Client: The target is OMP138, a Helicobacter protein. Its sequence is: MRRLFSSLLLASALIGASQNKPEPLAKNQIFIGATTGFATYRTNKEPWINSFVWGFKGGYQHNFNPYVSLRGQIEYLMAIKPTAFNTLVSSFVGLHLDMVNDFYHKSKYAFGTYIGVGLGYFQGAHTLVSSTDNRSFMGYNGVLDVGFGSTIDKQHRVELGVKIPFGKINAVNNKFLSMDFYYWLASYAYLF

The starting design is an 82-residue minibinder: GPRMERIIELMNQLTLNGYEYAALRILLHELQKMLAKLEAMKPSKKVEAGIKETRAYIALTKAKIEKVEKERDEIIAALRAV

This is the structural model for those sequences.
């Protein structure tokens, strides 16, 4: 085990040392993409709920150099949890400003991280089989946008990341009900 | 203005009504699937109790859907009156 681990560390260092110098990127790029993943929700102290997420995104990326970019994006996420005891349907529209750092370049591949902040608008309903009341949620929230990504051939970007809200969203008819939500996302975007 | 503010408020209510309707329709579908599974099981006292409970939840969910549909029609009528 120690030799395998040491060998993997050495191989990683040698790969890093051999990577090609990145080619210049276009200074400005428009992008459009699709997102999938899951969302986790919690109303007050109730058990966490997981739901399937899909959506679309688009925006504009300004490349200062091959390593650092500033990105503005809008993302629309839909989520659904179909169960026989409770059902949740929601959507989220977010406007984000991200710093993208592609710190590793090899051949046509670039890899790195992104971090940013956004303002999101959340809407949804959570129905419970055992209750006469439906729960509706609507509100704005600040959101941390963070993850990892790879840009391939300067045109294809894949990302794995999370959206972490700064606060909670209250139920429309009950200010004592509040919902935490988090998004765990995988996405693809084409850069023009 | 006051007219534009009223329209925006009604559109928000209609949107939330749409989410409630979608969630209730999905819940109904899942309950109907559960009922079908229970009805296919070997009869027992536990299974029969489950069928009775699931049918009660289906009836309640249908009543909630009817309420949401009536509320939708009221919101649309209010929008037309603006």
């Amino acid at each position: 085990m120690r030799r395998l681990f040491s060998s993997l560390l050495l191989a990683s260092a040698l790969i890093g040392a051999s990577q090609n110098k990145p080619e210049p990127l276009a200074k400005n790029q428009i992008f459009i993409g699709a997102t999938t993943g899951f969302a986790t929700y919690r109303t007050n102290k109730e058990p966490w709920i997981n739901s399937f997420v899909w959506g679309f995104k688009g925006g504009y990326q300004h490349n200062f150099n091959p390593y650092v970019s500033l990105r503005g994006q809008i993302e629309y996420l839909m989520a659904i949890k179909p169960t026989a005891f409770n059902t949740l349907v929601s959507s989220f529209v977010g406007l984000h400003l991200d710093m993208v750092n592609d710190f590793y370049h090899k051949s046509k591949y670039a890899f790195g991280t992104y971090i940013g902040v956004g303002l999101g608008y959340f809407q949804g309903a959570h129905t419970l089989v055992s209750s006469t009341d439906n729960r509706s949620f609507m509100g704005y929230n600040g959101v941390l946008d963070v993850g990892f990504g790879s840009t391939i051939d300067k045109q294809h970007r894949v990302e794995l990341g999370v959206k972490i809200p700064f606060g909670k969203i209250n139920a429309v008819n009950n200010k004592f009900l509040s919902m935490d939500f988090y998004y765990w996302l995988a996405s693809y975007a084409y850069l023009f | 203005g006051p007219r534009m503010e009223r329209i925006i408020e009604l559109m928000n209510q209609l949107t939330l009504n749409g989410y409630e309707y979608a969630a209730l329709r999905i819940l109904l579908h899942e309950l109907q699937k559960m009922l079908a599974k229970l009805e296919a099981m070997k009869p027992s006292k536990k299974v029969e109790a489950g069928i009775k409970e699931t049918r009660a939840y289906i009836a309640l969910t249908k009543a909630k859907i009817e309420k949401v549909e009536k509320e939708r029609d009221e919101i649309i009528a209010a929008l037309r009156a603006v």

Where does it sit?

Consultant: Across several strands and their adjoining loops. The binder's first helix runs from target Met138 past Val89 to the loop around Ala84, while its second helix reaches the loop around target Ser131. All structures and binding outcomes here are predicted, not measured.

Client: If we introduce L16N, should we expect the binder to improve?

Consultant: No, expect no meaningful change. Binder Leu16 rests against target Met138 and Val172, which the smaller, polar asparagine only grazes. That hydrophobic contact seems dispensable. The starting design remains the parent sequence, the best so far, on which each mutant is built.

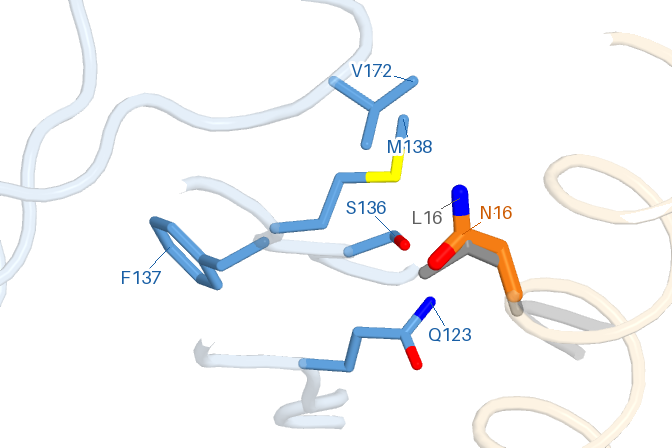
L16N beside target Met138 and Val172, with the old side chain gray, the new one orange and target residues blue. Only one of the repeated predictions is pictured each time, with dashes for its possible hydrogen bonds; the text counts only contacts that most of the models share.

Client: Does A23T+I26F strengthen or weaken the complex?

Consultant: It is predicted to weaken it. Binder Ala23 lies against target Val89, and binder Ile26 against target Pro82 and Thr87. The mutant has no reliable placement. Both side chains grow, so crowding is plausible, but neither can be singled out.

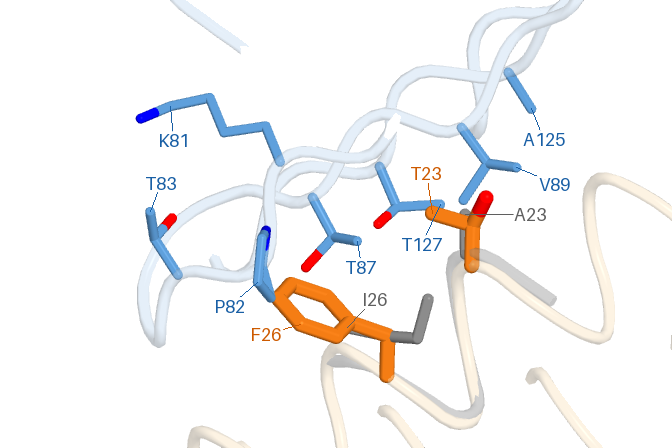
A23T+I26F laid onto the parent's pose, near target Pro82, Thr87 and Val89.

Client: Is L16F bad news for binding?

Consultant: Yes, predicted binding suffers. With phenylalanine, the binder finds no convincing position on the target. A rigid aromatic ring may be too bulky for the space leucine occupies beside target Met138 and Val172.

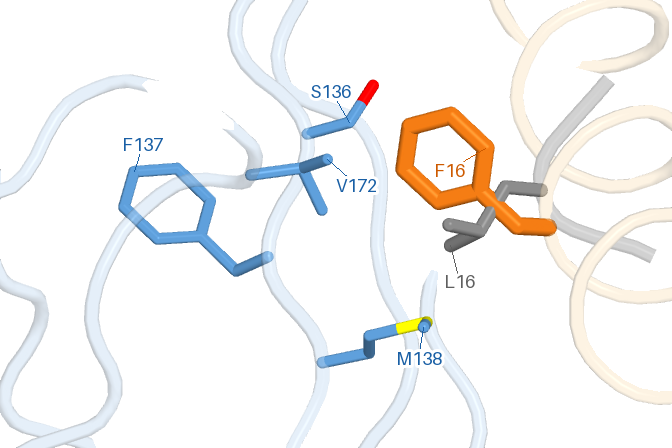
L16F with target Ser136, Phe137, Met138 and Val172.

Client: Should we expect an improvement from E20Q+R25M?

Consultant: No, expect about the same binding. Binder Gln20 keeps the hydrogen bond that glutamate makes to target Ser136, so that bond apparently needs no charge. Binder position 25 has no steady contact either way. Binder Tyr19 gains a hydrogen bond to target Gln123, without evident benefit.

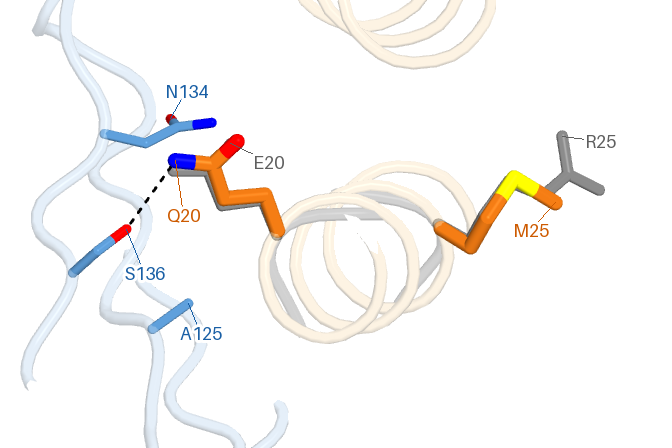
E20Q+R25M with target Ala125, Asn134 and Ser136.

Client: Does Y19S make the complex stronger or weaker?

Consultant: Weaker, by prediction. Binder Tyr19 spreads over target Val89, Ser90, Ser91, Gln123 and Gly124, and hydrogen-bonds to Ser91. Serine keeps a hydroxyl but lacks the ring and its reach, which probably explains why no dependable bound arrangement emerges.

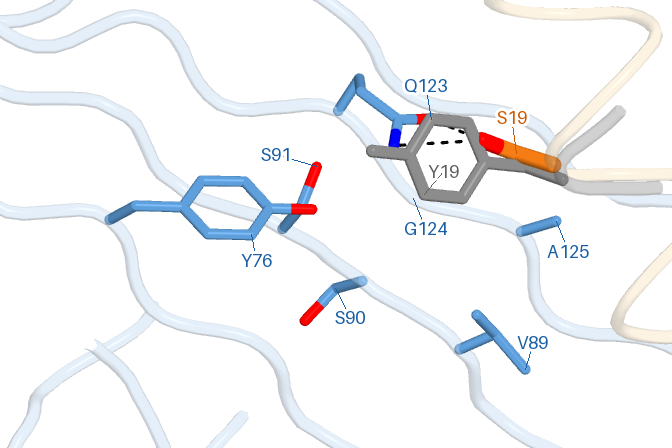
Y19S with target Val89, Ser91, Gln123 and Gly124.

Client: Frankly, does E30I hurt binding?

Consultant: Yes, binding is expected to fall. Binder Glu30 lies along target loop residues Pro82, Thr83 and Ala84, and the mutant's placement is uncertain. A branched, nonpolar side chain may suit that loop less than a flexible, polar one.

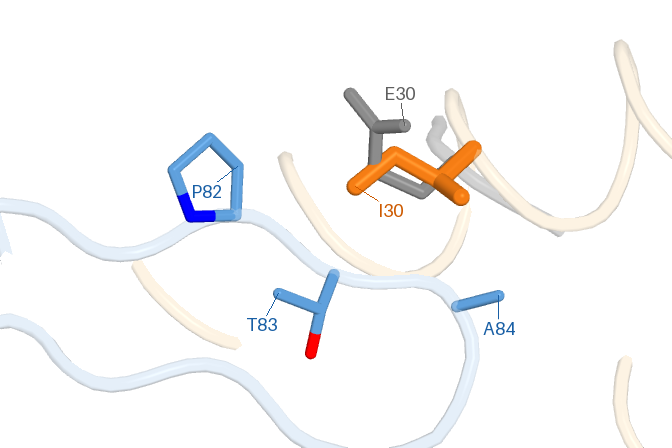
E30I with target Pro82, Thr83 and Ala84.

Client: If we introduce A23W, does the binder improve?

Consultant: No, expect a decline. Alanine's methyl group sits against target Val89, whereas the tryptophan mutant cannot be placed with confidence. The helix probably runs too close to the strands here to admit an indole ring.

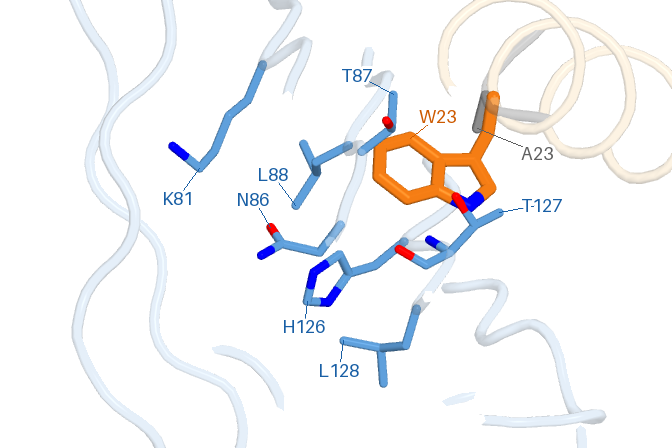
A23W laid onto the parent's pose, near target Thr87, His126 and Thr127.

Client: Does N12M strengthen or weaken the complex?

Consultant: It weakens the modelled complex. Binder Asn12 touches target Met138 at one end of the interface. Methionine might seem a natural partner there, but the mutant has no well-defined binding mode, and the contacts do not say why.

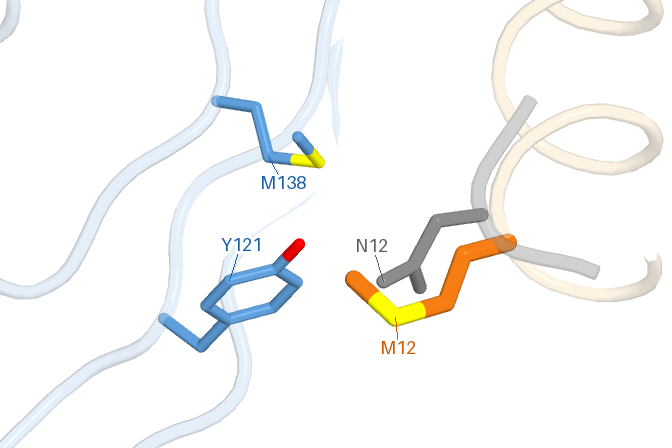
N12M with target Tyr121 and Met138.

Client: Is K64L bad news for binding?

Consultant: Yes, computed binding suffers. Binder Lys64, on the second helix, hydrogen-bonds to the backbone of target Leu128 and Ser131 and leans on Thr132. Leucine's side chain cannot donate such bonds, and losing that tether may be why the mutant's position is unresolved.

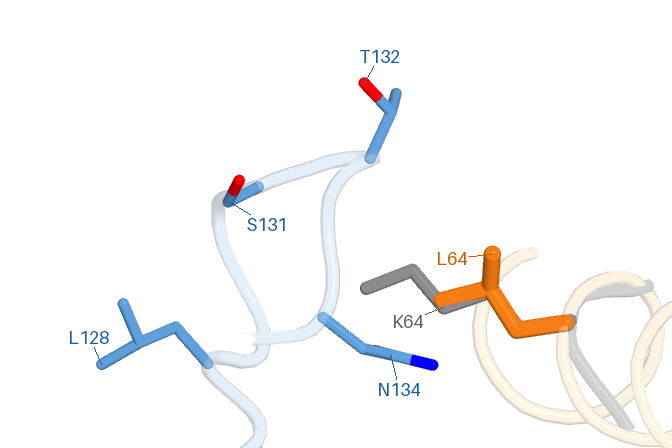
K64L laid onto the parent's pose, near target Leu128, Ser131 and Thr132.

Client: Should we expect A23E+E30I to improve the binder?

Consultant: No, expect a decline. No trustworthy pose replaces the parent's contacts with target Val89 and the Pro82 loop. E30I is unfavorable alone, and a larger, charged residue at binder position 23 does not rescue it, though the separate effect of A23E is unknown.

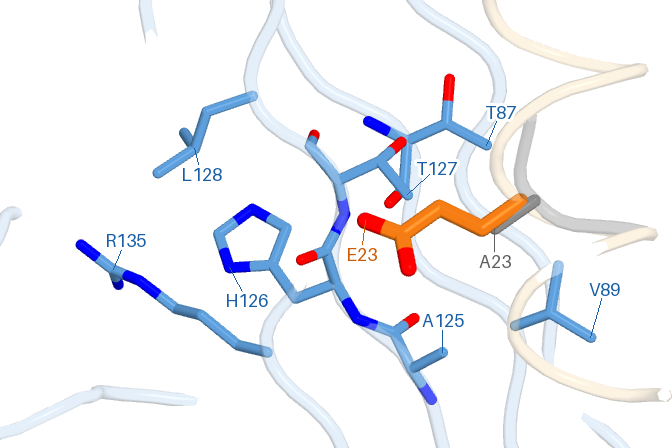
A23E laid onto the parent's pose, near target Thr87, Val89 and Thr127.

Client: Does E20V+E71D strengthen or weaken the complex?

Consultant: It is predicted to strengthen it. Binder position 20 trades its hydrogen bond to target Ser136 for packing against Ala125 and Asn134. Valine is compact and cheaper to bury than a carboxylate, which may suit that patch. Binder position 71, on the second helix, has no steady target contact before or after, so E20V is the likelier cause, though no mutant isolates it. Both mutations enter the parent sequence.

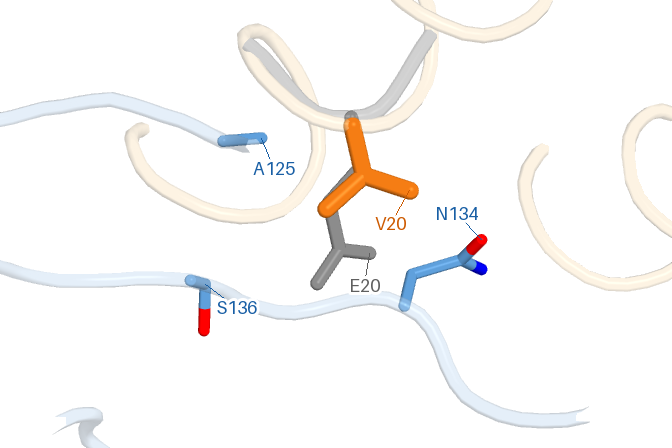
E20V with target Ala125, Asn134 and Ser136.

Client: Plainly, is N12Y bad for binding?

Consultant: Yes, predicted binding drops sharply. Where binder Asn12 fits against target Met138, tyrosine leaves no credible docked structure. Methionine also fares poorly here, suggesting that this position disfavors larger, more hydrophobic side chains.

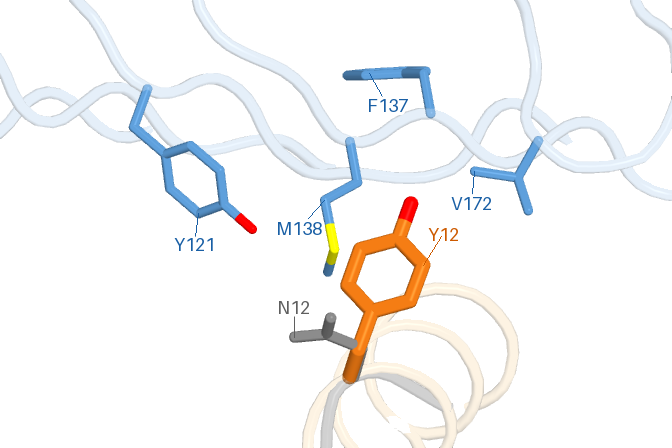
N12Y laid onto the parent's pose, near target Tyr121 and Met138.

Client: If we introduce L16N into this parent sequence, should we expect improvement?

Consultant: Yes, improvement is expected. Binder Leu16 now touches target Ser136, Met138 and Val172. Asparagine keeps only Met138, while binder Leu24 gains contact with target Asn134. The same mutation is neutral in the starting design, so context matters. Perhaps Val20, a helical turn away, lets the binder settle differently, though the contacts do not establish that. Asn16 joins the parent sequence.

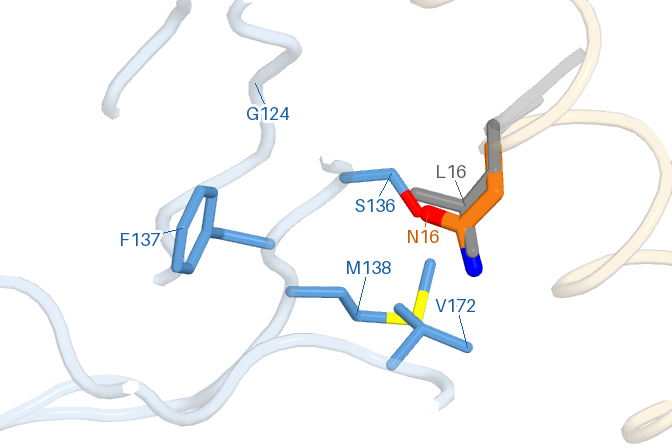
L16N with target Ser136, Met138 and Val172.

Client: Does L27H+E30N make the complex stronger or weaker?

Consultant: Much weaker, by prediction. Binder Leu27 touches target Ala84; histidine keeps that contact, hydrogen-bonds to its backbone and reaches target Phe85 and Val129. Binder Asn30 stays on the loop that glutamate covers, bonding to the backbone of target Pro82 and Thr83. However, it no longer packs against Pro82, and binder Leu31 loses target Val129. These changes do not readily explain so large a fall, or show which mutation causes it. Extra hydrogen bonds are no guarantee of a better design.

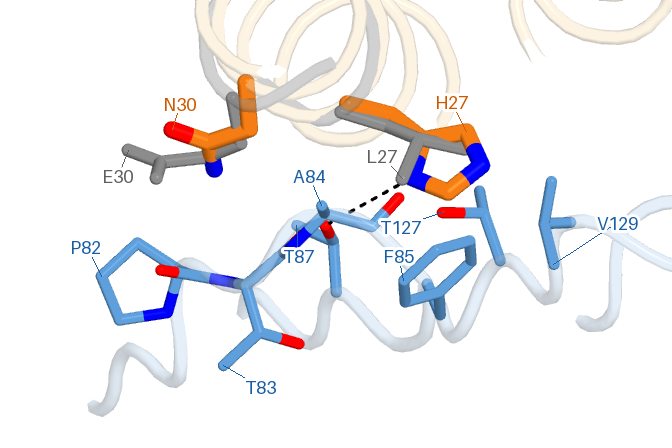
L27H+E30N with target Pro82, Thr83, Ala84, Phe85 and Val129.

Client: Is I26G bad news for binding?

Consultant: Yes, modelled binding suffers badly. Binder Ile26 nestles against target Ile80, Pro82 and Thr87, while glycine merely brushes the last two. Binder Ala22 gains target Val89, and binder Leu27 gains target Asn86 and a backbone hydrogen bond to Thr87, but these do not compensate. Glycine probably leaves a gap and may also loosen the helix.

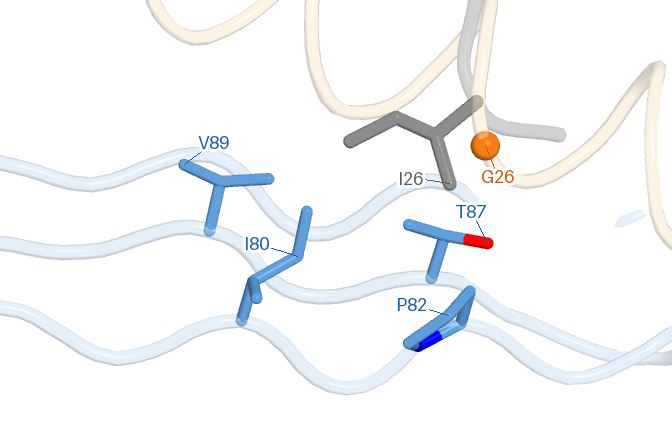
I26G with target Ile80, Pro82 and Thr87.

Client: Should we expect a better binder with Y19Q?

Consultant: No, expect a steep decline. Glutamine preserves the hydrogen bond to target Ser91 and the contact with Gln123, but loses the ring's packing across the strands. Binder Asn12 also loses target Met138, and new contacts from binder Ala23, Leu27 and Lys64 do not make up for it. Together with Y19S, this suggests that tyrosine's broad aromatic face matters beyond its hydrogen bond.

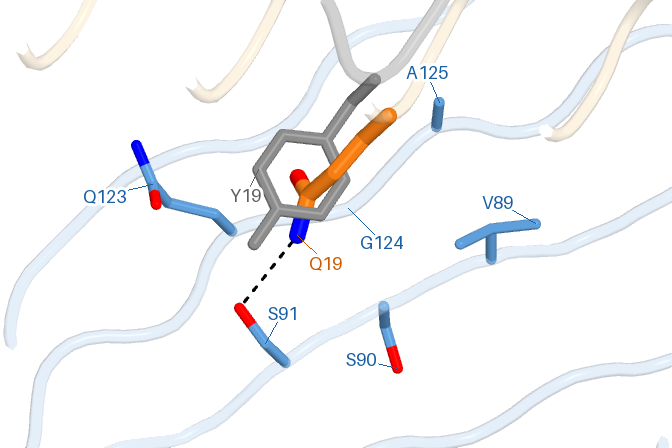
Y19Q with target Val89, Ser90, Ser91 and Gln123.

Client: Does L27Q strengthen or weaken the complex?

Consultant: It greatly strengthens the predicted complex. Where leucine simply touches target Ala84, glutamine hydrogen-bonds to the backbones of target Ala84 and Thr127 and to the Thr127 side chain, and rests against Val129. Its flexible amide can both donate and accept, apparently bridging two stretches of the target. Binder Tyr57 gains target Phe85 and binder Lys64 bonds to the backbone of target Leu128, while binder Met34 loses target Ala84. Histidine, paired with E30N, makes no such bridge, so geometry seems to matter as well as polarity. Gln27 enters the parent sequence.

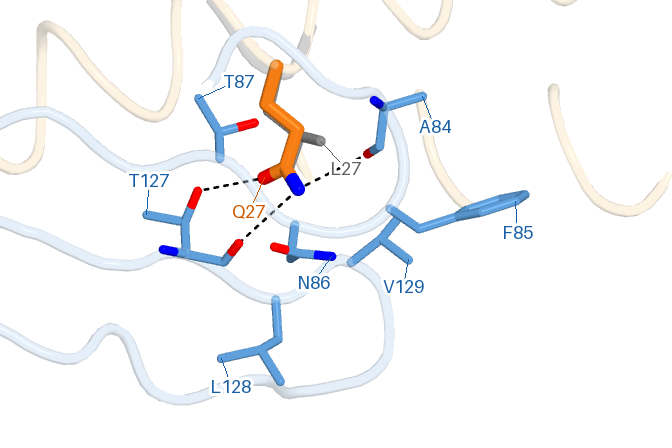
L27Q with target Ala84, Thr127 and Val129.

Client: Frankly, is T15E bad news?

Consultant: No, the prediction is neutral. Binder Thr15 hardly reaches target Gln123, and the longer glutamate hydrogen-bonds to it. That bond may only replace one to water. The parent sequence keeps threonine.

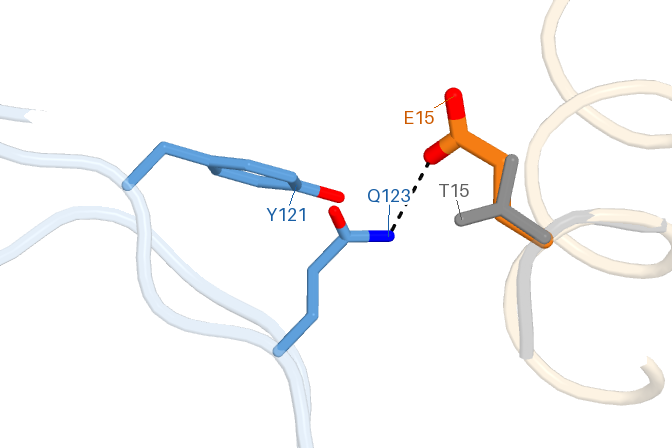
T15E with target Tyr121 and Gln123.

Client: Which design comes out best?

Consultant: The one carrying L16N+E20V+L27Q+E71D. It is predicted to bind far better than the starting design, with a confidently modelled interface. Its sequence is: GPRMERIIELMNQLTNNGYVYAALRIQLHELQKMLAKLEAMKPSKKVEAGIKETRAYIALTKAKIEKVEKDRDEIIAALRAV

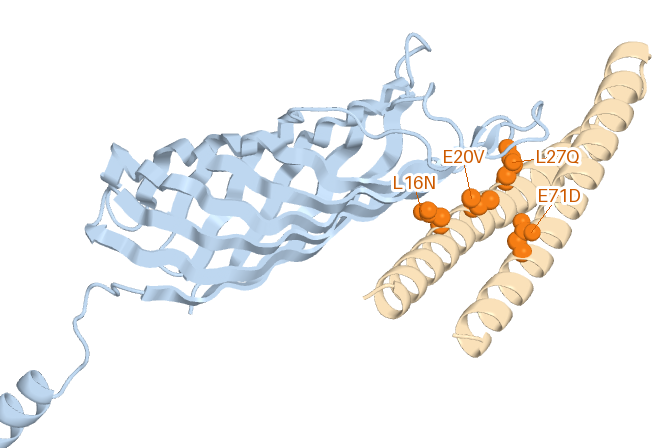
The final complex, with the target pale blue, the binder pale orange and the side chains of L16N+E20V+L27Q+E71D as orange spheres.

Client: So what does this target want from a binder?

Consultant: The predictions favor a helix that packs against the strands and offers well-placed polar groups to the loops. For packing, they favor aromatic binder Tyr19 over target Val89 to Ser91, hydrophobic binder Ile26 beside target Pro82, and probably compact binder Val20 against target Ala125. For hydrogen bonding, they favor binder Gln27 bridging target Ala84 and Thr127, and binder Lys64 donating to the backbone of target Leu128 and Ser131.

Elsewhere on the binder, they favor small Ala23, polar Asn12 and Glu30, and Asn16 once E20V+E71D is present. They argue against added bulk at binder positions 12, 16 and 23, trimming Tyr19 or Ile26, and hydrophobic replacements for Glu30 or Lys64.